# Recognition of a DUF3846 domain-containing protein by a minibinder

The target is a DUF3846 domain-containing protein from Mucilaginibacter sp. JRF.

Target sequence: MHLPKVITGILIDSTKKEINVIQVENTLRAICPLLDCKKIIELKLDGNTLCLDEQGLLDQSLDKKHFRFFEIQFKGNGLVLGKIKNGEFTNVSKSVAWVSERVTFL

Starting binder sequence: QLLFAAASDEEARRYIRRNPREVYEALQLFLEALESGDAGAFEEVFENLRREHPEVYRLGARALKREFGEDIDVEEFIKSPEFRRRARRIYQRQ

In silico complex, binder last:
């Protein structure tokens, strides 16, 4: 099969200051635009994966909005997906409430 | 947090830009220590950083000195009750 699966994630949208459930193709081509970046980094967190702009730690400017998660500021958006299995992301296992309790928009 | 404090340092920012995956690996170790709730886990993280990521450790140590004083002994400070209290506050805020 050459068509990638669609998976469920939670988008942390720093511009709109919203946290929403989304559906996204399980490919970098679909994920990267959500994060407005060319390359992502994955942080494993409590059985899930936080996807971020690879350069998200560096930008302390006001050009893009930031969010804080576990006392760490990240530039732009974040995307919470499930645990990586067999080299692929899976559906997020956390709720919007769980994410919202841990995010502060800046 | 330590890595954010390092990001205000121009050499540290260059290192992060050139080596983002290594920096995120180090951050991953720190997050795992926070999730464990084990007071000794941070000492293990810093020992791993010293061994496996010496430039991250060096730049992080410099950031600690900027935050808490140029004369601190970093290896003793990360073992101190003050550092452990600060790390617990981060853990408990989640």
């Amino acid at each position: 099969m050459h068509l990638p699966k669609v998976i469920t994630g939670i988008l942390i949208d720093s511009t709109k200051k919203e946290i929403n459930v989304i559906q996204v193709e399980n490919t970098l081509r679909a994920i990267c635009p959500l994060l407005d970046c060319k390359k992502i980094i994955e942080l494993k967190l409590d059985g899930n994966t936080l996807c971020l702009d690879e350069q998200g730690l560096l930008d302390q400017s006001l050009d893009k909005k930031h969010f804080r998660f576990f006392e760490i500021q990240f530039k732009g958006n974040g995307l919470v997906l499930g645990k990586i299995k067999n080299g692929e992301f899976t559906n997020v296992s956390k709720s919007v409430a769980w994410v919202s309790e841990r995010v502060t928009f800046l | 947090q330590l890595l954010f404090a390092a990001a205000s340092d121009e050499e540290a920012r260059r290192y992060i830009r050139r080596n983002p995956r290594e920096v995120y690996e180090a951050l991953q170790l720190f997050l795992e220590a926070l999730e464990s709730g084990d007071a000794g886990a941070f000492e293990e993280v810093f020992e791993n950083l010293r061994r496996e990521h010496p430039e991250v450790y060096r730049l992080g140590a410099r950031a600690l000195k900027r935050e808490f004083g140029e004369d601190i002994d970093v290896e003793e400070f990360i073992k101190s009750p003050e550092f452990r209290r600060r790390a617990r506050r981060i853990y408990q805020r989640q």

All structures and binding outcomes here are computed predictions, not measurements.

## 1. Binder positions 17, 28, 35 and 90

The modeled complex suggests that p.Arg17Lys + p.Gln28Asn + p.Glu35Asp + p.Ile90Thr loosens binding relative to the starting design, which remains the baseline. Originally, binder Arg17, Gln28 and Glu35 hydrogen-bond to target Gln55, Lys44 and Asp46, respectively, and binder Ile90 rests against target Glu71. The mutant cannot be placed reliably. Its shorter side chains at 28 and 35 may fail to reach the target's backbone.

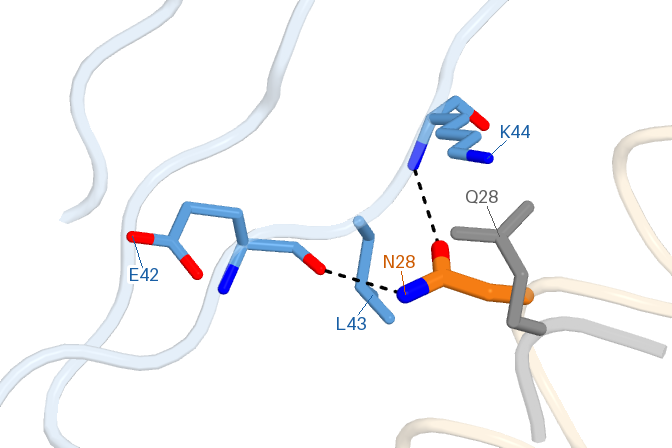
The p.Gln28Asn edit beside target Glu42, Leu43 and Lys44, with the old side chain gray, the new one orange and target residues blue. The close-ups each come from a single predicted structure, whose polar contacts are dashed; the text follows the consensus of the predictions, so the two can differ.

## 2. Binder positions 4, 20 and 35

The combination p.Phe4Asn + p.Pro20Phe + p.Glu35Arg is predicted to weaken binding sharply and is dropped. Baseline Phe4 and Pro20 lie against target Gln73 and Glu54, while Glu35 bonds to the backbone of target Asp46. No dependable pose emerges. Replacing the compact proline at the start of helix 2 could cause crowding, but the edits cannot be separated.

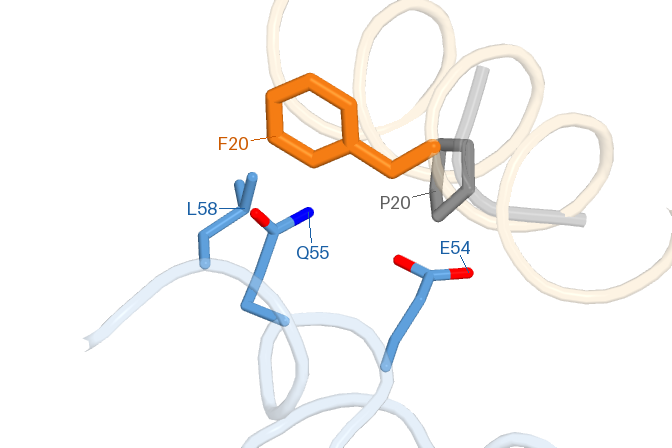
The p.Pro20Phe edit, overlaid on the baseline pose near target Glu54, Gln55 and Leu58.

## 3. Binder positions 20, 21 and 35

In silico, the affinity of p.Pro20Asn + p.Arg21Met + p.Glu35Ser falls far below the baseline's. All three edits lie in helix 2, and the mutant's position is uncertain. Methionine cannot reproduce the salt bridge from binder Arg21 to target Glu54, and serine is probably too short to reach target Asp46. The baseline stands.

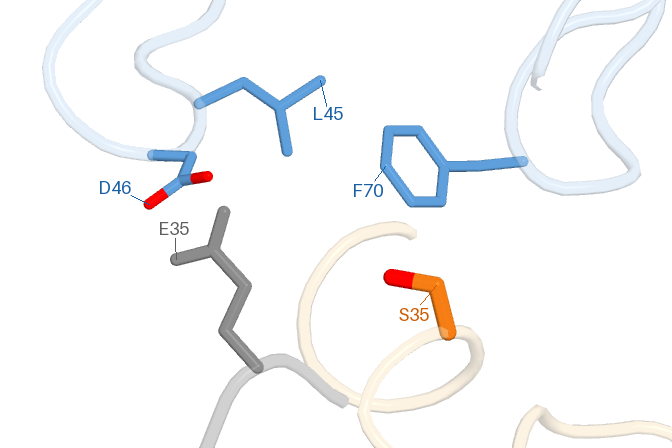
The p.Glu35Ser edit, overlaid on the baseline pose near target Leu45, Asp46 and Phe70.

## 4. Binder positions 13, 17 and 91

The p.Arg13Gln + p.Arg17Lys + p.Tyr91Phe mutant is predicted to bind more avidly and becomes the baseline. In helix 1, Gln13 only grazes target Leu58, where arginine packs. Lys17 trades contacts with target Gln55 and Leu58 for a salt bridge to Asp59, though it approaches the target's like-charged Lys75.

In helix 6, Phe91 meets target Phe70, whereas tyrosine has no steady partner. Binder Leu31 also gains target Leu45. Losing the hydroxyl plausibly suits this nonpolar patch, although the edits share the credit.

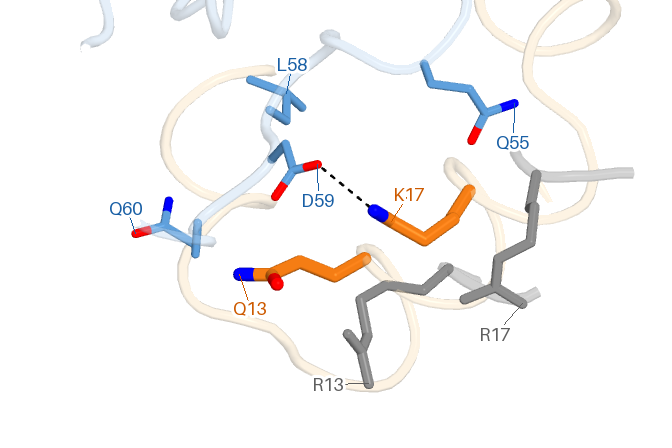
The p.Arg17Lys and p.Arg13Gln edits beside target Gln55, Leu58, Asp59 and Gln60.

## 5. Binder positions 2 and 24

With p.Leu2Asp + p.Tyr24Ala, the binder is expected to hold the target more tightly, and both edits are kept. Position 2 has no steady contact either way. Binder Tyr24 spreads across target Ile41, Leu43, Leu52, Glu54, Leu57 and Phe74, while alanine retains only Ile41.

Yet binder Leu27 gains target Leu58, Leu31 gains target Ile72, and Gln13 bonds to the backbone of target Gln60. Removing the ring may let the neighboring residues settle better.

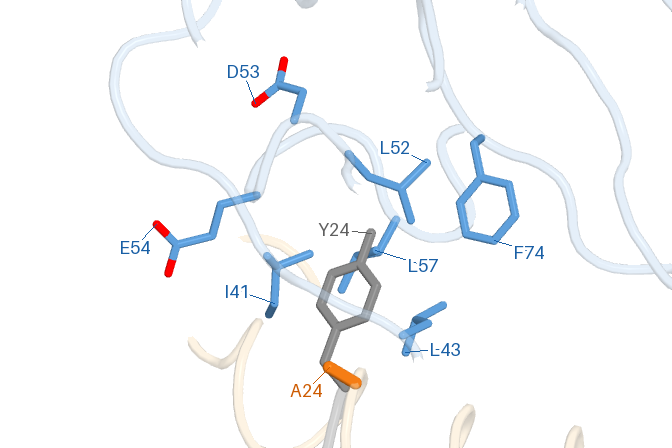
The p.Tyr24Ala edit facing target Ile41, Leu43, Leu52, Leu57 and Phe74.

## 6. Binder positions 16, 23, 27 and 93

The model suggests that p.Ile16Leu + p.Val23Leu + p.Leu27Arg + p.Arg93Pro leaves affinity much lower, so the baseline is retained. Binder Ile16, Val23 and Leu27 converge on target Leu57, while Arg93 merely brushes target Arg102. The mutant finds no convincing placement. A charge at 27, facing target Leu57, Leu58 and Ile72, is a plausible cause.

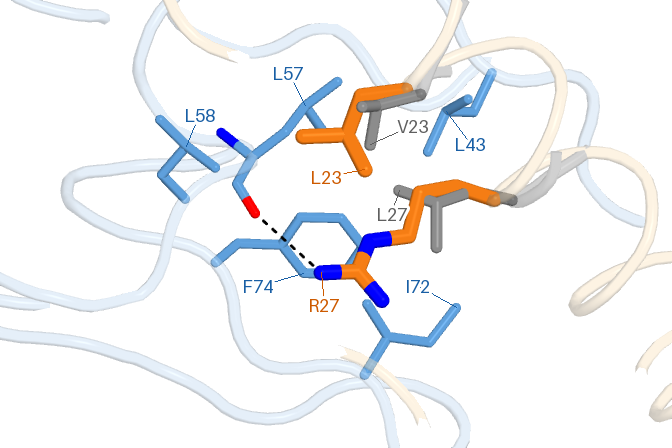
The p.Leu27Arg and p.Val23Leu edits near target Leu43, Leu57, Leu58, Ile72 and Phe74.

## 7. Binder positions 3, 17, 18 and 46

The modeled complex suggests that p.Leu3Ala + p.Lys17His + p.Arg18Glu + p.Phe46Met tightens binding, making this the new baseline. Only position 17 steadily touches the target. Histidine gives up lysine's salt bridge to target Asp59, keeps a backbone hydrogen bond to Gln55 and packs against Leu58.

The pose shifts, and binder Gln13 exchanges its bonds to the backbone of target Leu58 and Gln60 for bonds to both the backbone and side chain of Asp59. That rearrangement may underlie the gain.

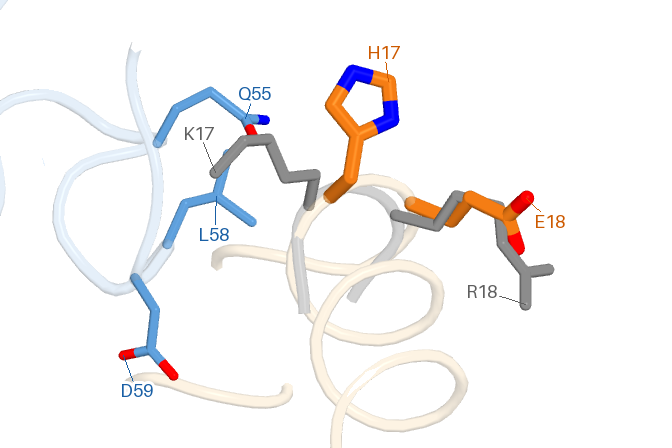
The p.Lys17His and p.Arg18Glu edits near target Gln55, Leu58 and Asp59.

## 8. Binder positions 9 and 91

The pair p.Asp9Ser + p.Phe91Arg is predicted to weaken binding greatly and is discarded. Position 9 stays clear of the target. Binder Phe91 covers target Leu45, Asp46 and Phe70, but arginine holds none of them, probably because its charged tip suits the largely nonpolar patch poorly. The pose moves, and binder Gln13 loses its bonds to target Asp59.

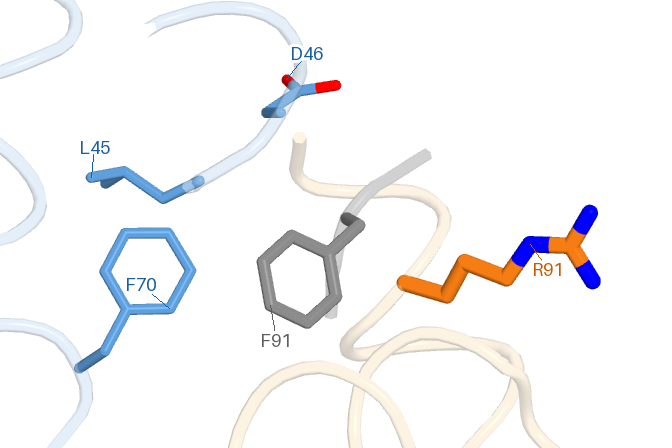
The p.Phe91Arg edit beside target Leu45, Asp46 and Phe70.

## 9. Binder positions 16 and 66

In silico, affinity declines steeply with p.Ile16Leu + p.Arg66Lys, and neither edit is kept. Leu16 retains target Leu58 but loses Leu57. In helix 4, Arg66 packs against target Arg68 and Glu71 and bonds to the Glu71 backbone, whereas lysine makes no steady contact. Arginine's flat, hydrogen-bonding head may matter more than its charge. Binder Gln13 and His17 also lose hydrogen bonds.

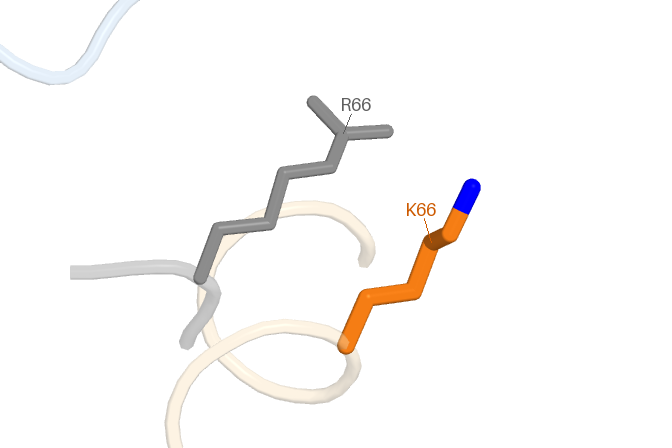
The p.Arg66Lys edit, with the old binder overlaid on the new pose and no target residue close enough to draw.

## 10. Binder positions 35, 63 and 67

The p.Glu35Gln + p.Ala63Gln + p.Glu67Gln mutant is predicted to bind less avidly and is set aside. It removes like-charge pairings with target Asp46 and Glu71, and binder Gln63 and Gln67 form hydrogen bonds with target Gln73 and Arg68. However, position 35 loses its bond to the target's Asp46 backbone, and binder Gln13 releases target Asp59. These losses may outweigh the gains.

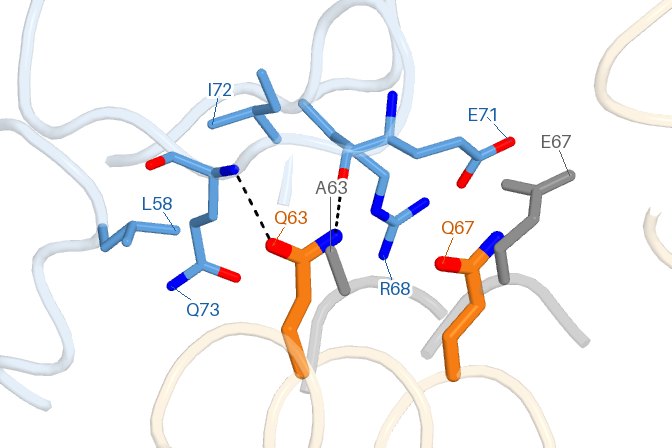
The p.Ala63Gln and p.Glu67Gln edits near target Arg68, Glu71 and Gln73, with the old binder overlaid on the new pose.

## 11. Binder positions 16, 21 and 28

With p.Ile16Ser + p.Arg21Met + p.Gln28Lys, the expected grip is far weaker, so the baseline holds. No reliable complex is obtained. Serine offers little nonpolar surface to target Leu57 and Leu58, methionine cannot donate arginine's hydrogen bond to the target's Ile40 backbone, and lysine puts a positive charge beside target Lys44. Any of these could contribute.

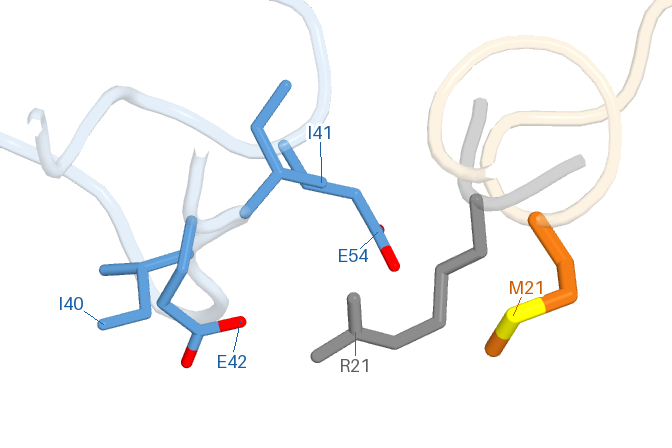
The p.Arg21Met edit, overlaid on the baseline pose near target Ile40, Ile41, Glu42 and Glu54.

## 12. Binder positions 5 and 87

The model suggests that p.Ala5Glu + p.Ala87Leu leaves affinity higher, and the pair joins the baseline. Neither position, in helices 1 and 6, steadily touches the target before or after. Target Ile72 gains binder Ala63 as a partner and loses Leu27. The contacts do not explain the improvement.

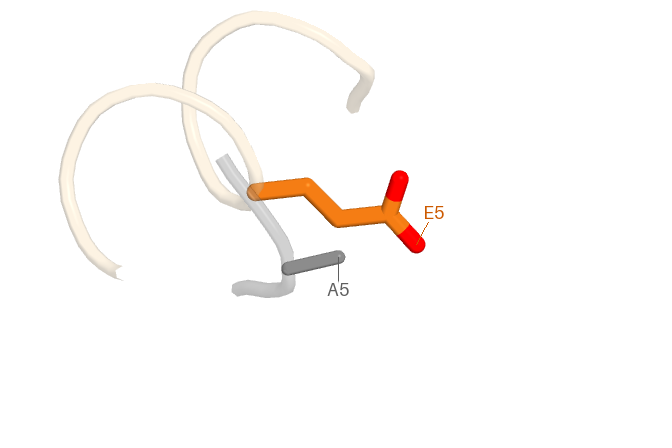
The p.Ala5Glu edit, with no target residue close enough to draw.

## 13. Binder positions 21 and 35

The modeled complex suggests that p.Arg21Tyr + p.Glu35Arg loosens binding substantially, and it is not adopted. Arg35 gains a salt bridge to target Asp46 but lacks glutamate's backbone bond. Tyr21 simply leans on target Ile41, surrendering arginine's salt bridges to Glu42 and Glu54 and its bond to the Ile40 backbone. The new ion pair apparently cannot repay those losses.

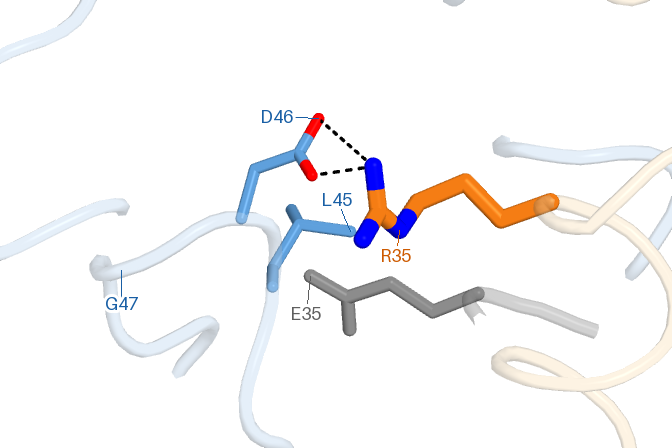
The p.Glu35Arg edit beside target Leu45, Asp46 and Gly47.

## 14. Binder positions 24 and 32

The pair p.Ala24Val + p.Glu32Asp is predicted to weaken binding and is dropped. Position 32 makes no steady contact. Valine adds target Leu43 to alanine's contact with Ile41, but binder His17 loses its bond to target Gln55 and Ala63 leaves target Ile72. Even modest bulk at 24 may disturb the fit.

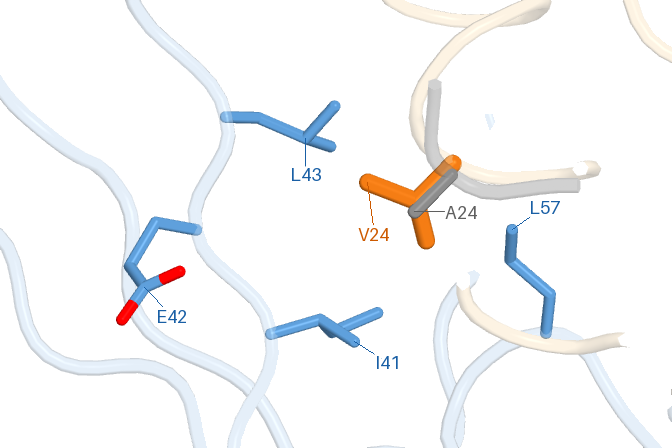
The p.Ala24Val edit facing target Ile41, Glu42, Leu43 and Leu57.

## 15. Binder positions 24 and 67

In silico, p.Ala24Phe + p.Glu67Tyr has lower affinity than the baseline, which stays. Phe24 reaches target Ile41, Leu43, Leu52, Leu57 and Phe74, and Tyr67 replaces a like-charge pairing with packing on target Glu71. Meanwhile, binder Gln13 loses contacts along target Leu58 to Gln60. As with tyrosine and valine, extra bulk at 24 seems to cost contacts elsewhere.

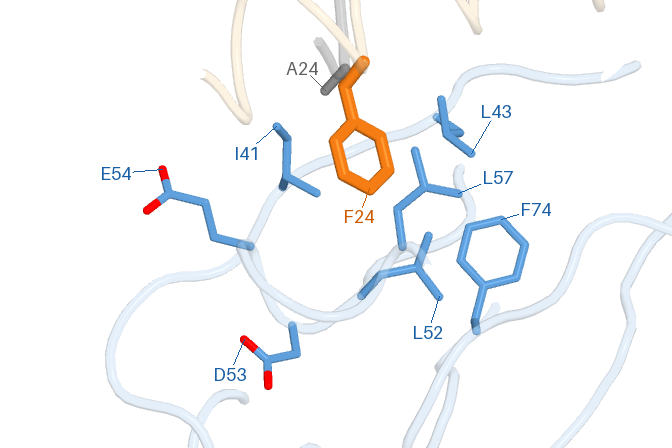
The p.Ala24Phe edit facing target Ile41, Leu43, Leu52, Leu57 and Phe74.

## 16. Binder positions 9, 62, 67 and 90

The p.Asp9Glu + p.Arg62Lys + p.Glu67Lys + p.Ile90Val mutant is predicted to bind less avidly and is not kept. Glu9 brings negative charge near target Asp59, while Lys62 loses arginine's salt bridge to it. Lys67 touches target Glu71 without forming an ion pair. Binder positions 90 and 91 both lose target Phe70, so the cost probably arises at separate sites.

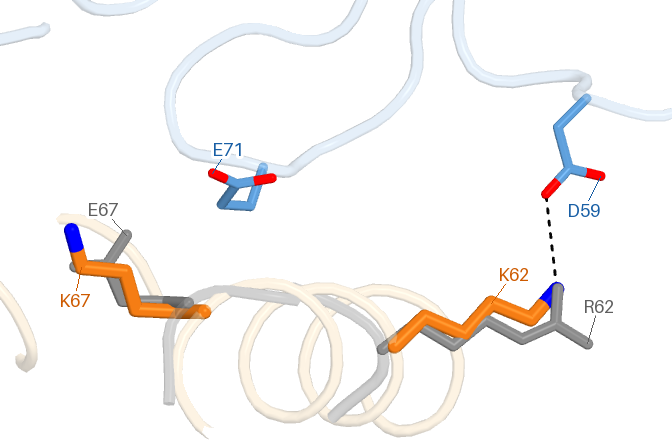
The p.Glu67Lys and p.Arg62Lys edits near target Asp59 and Glu71.

## 17. Binder positions 28 and 66

With p.Gln28Pro + p.Arg66Tyr, much weaker binding is expected, and the baseline is unchanged. The mutant's pose is unresolved. Both original side chains bond to the target's backbone, Gln28 at Lys44 and Arg66 at Glu71. Proline cannot supply such a bond and may also kink helix 2.

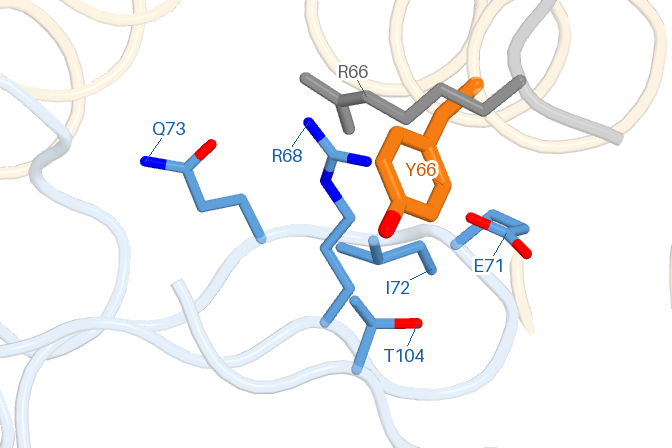
The p.Arg66Tyr edit, overlaid on the baseline pose near target Arg68, Glu71, Ile72 and Gln73.

## 18. Binder positions 35 and 66

The model suggests that p.Glu35Ala + p.Arg66Lys leaves affinity far lower, so both edits are discarded. Ala35 loses target Asp46, and Lys66 only skims target Arg68, abandoning Glu71. New nonpolar contacts from binder Leu27 and Leu34 apparently cannot replace the hydrogen bonds to the target's backbone.

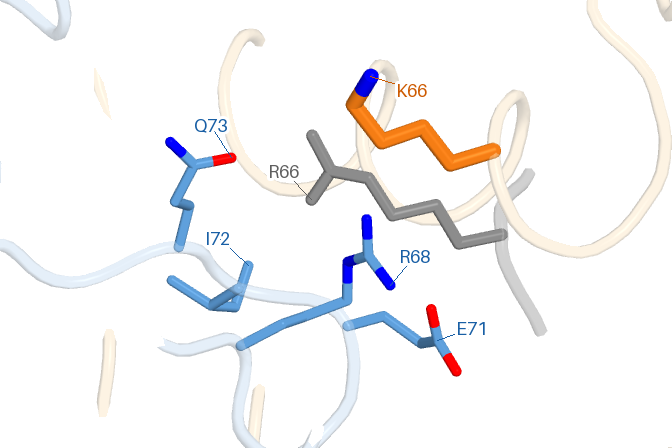
The p.Arg66Lys edit near target Arg68, Glu71, Ile72 and Gln73.

## 19. Binder positions 17, 90 and 91

The modeled complex suggests that p.His17Lys + p.Ile90Val + p.Phe91Pro loosens binding markedly, and the baseline stands. Lys17 keeps target Leu58 but loses the bond to Gln55. Val90 and Pro91 vacate the patch around target Phe70. Because lysine at 17 also occurs in the improved mutant 4, the helix 6 edits are the stronger suspects.

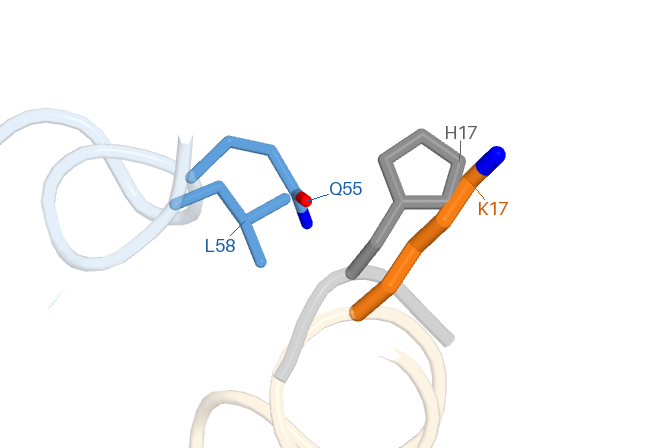
The p.His17Lys edit beside target Gln55 and Leu58.

## What the target asks of a binder

The best design is mutant 12, which accumulates the edits of mutants 4, 5, 7 and 12. It has a confidently modeled interface and is predicted to bind far better than the starting design.

Final binder sequence: QDAFEAASDEEAQRYIHENPREVAEALQLFLEALESGDAGAFEEVMENLRREHPEVYRLGARALKREFGEDIDVEEFIKSPEFRRRLRRIFQRQ

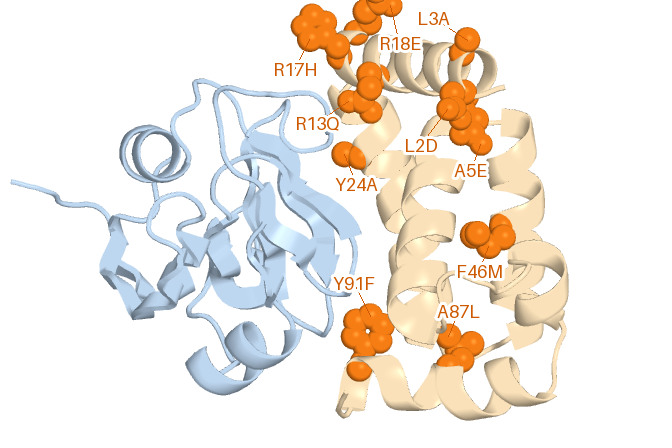
The final complex, with the target pale blue, the binder pale orange and side chains that differ from the start as orange spheres.

Every mutant combines edits, so individual preferences remain inferences. The predictions favor nonpolar binder side chains on the target's hydrophobic patches: Ile16, Leu27 and Leu31 across target Leu43, Leu45, Leu57 and Leu58, and Ile90 and Phe91 against target Phe70. At binder position 24, facing target Ile41, they favor small alanine over valine or an aromatic ring.

Among polar contacts, they favor binder Arg21 at target Glu42 and Glu54, Gln13 and Arg62 at target Asp59, and His17 beside target Gln55 and Leu58. Binder Gln28, Glu35 and Arg66 supply hydrogen bonds to the target's backbone at Lys44, Asp46 and Glu71, and appear worth keeping even where like charges lie nearby.

The predictions disfavor charges at binder positions 27 and 91, proline at 28 or 91, lysine in place of arginine at 62 or 66, and added packing or charge pairing that comes at the expense of those backbone bonds.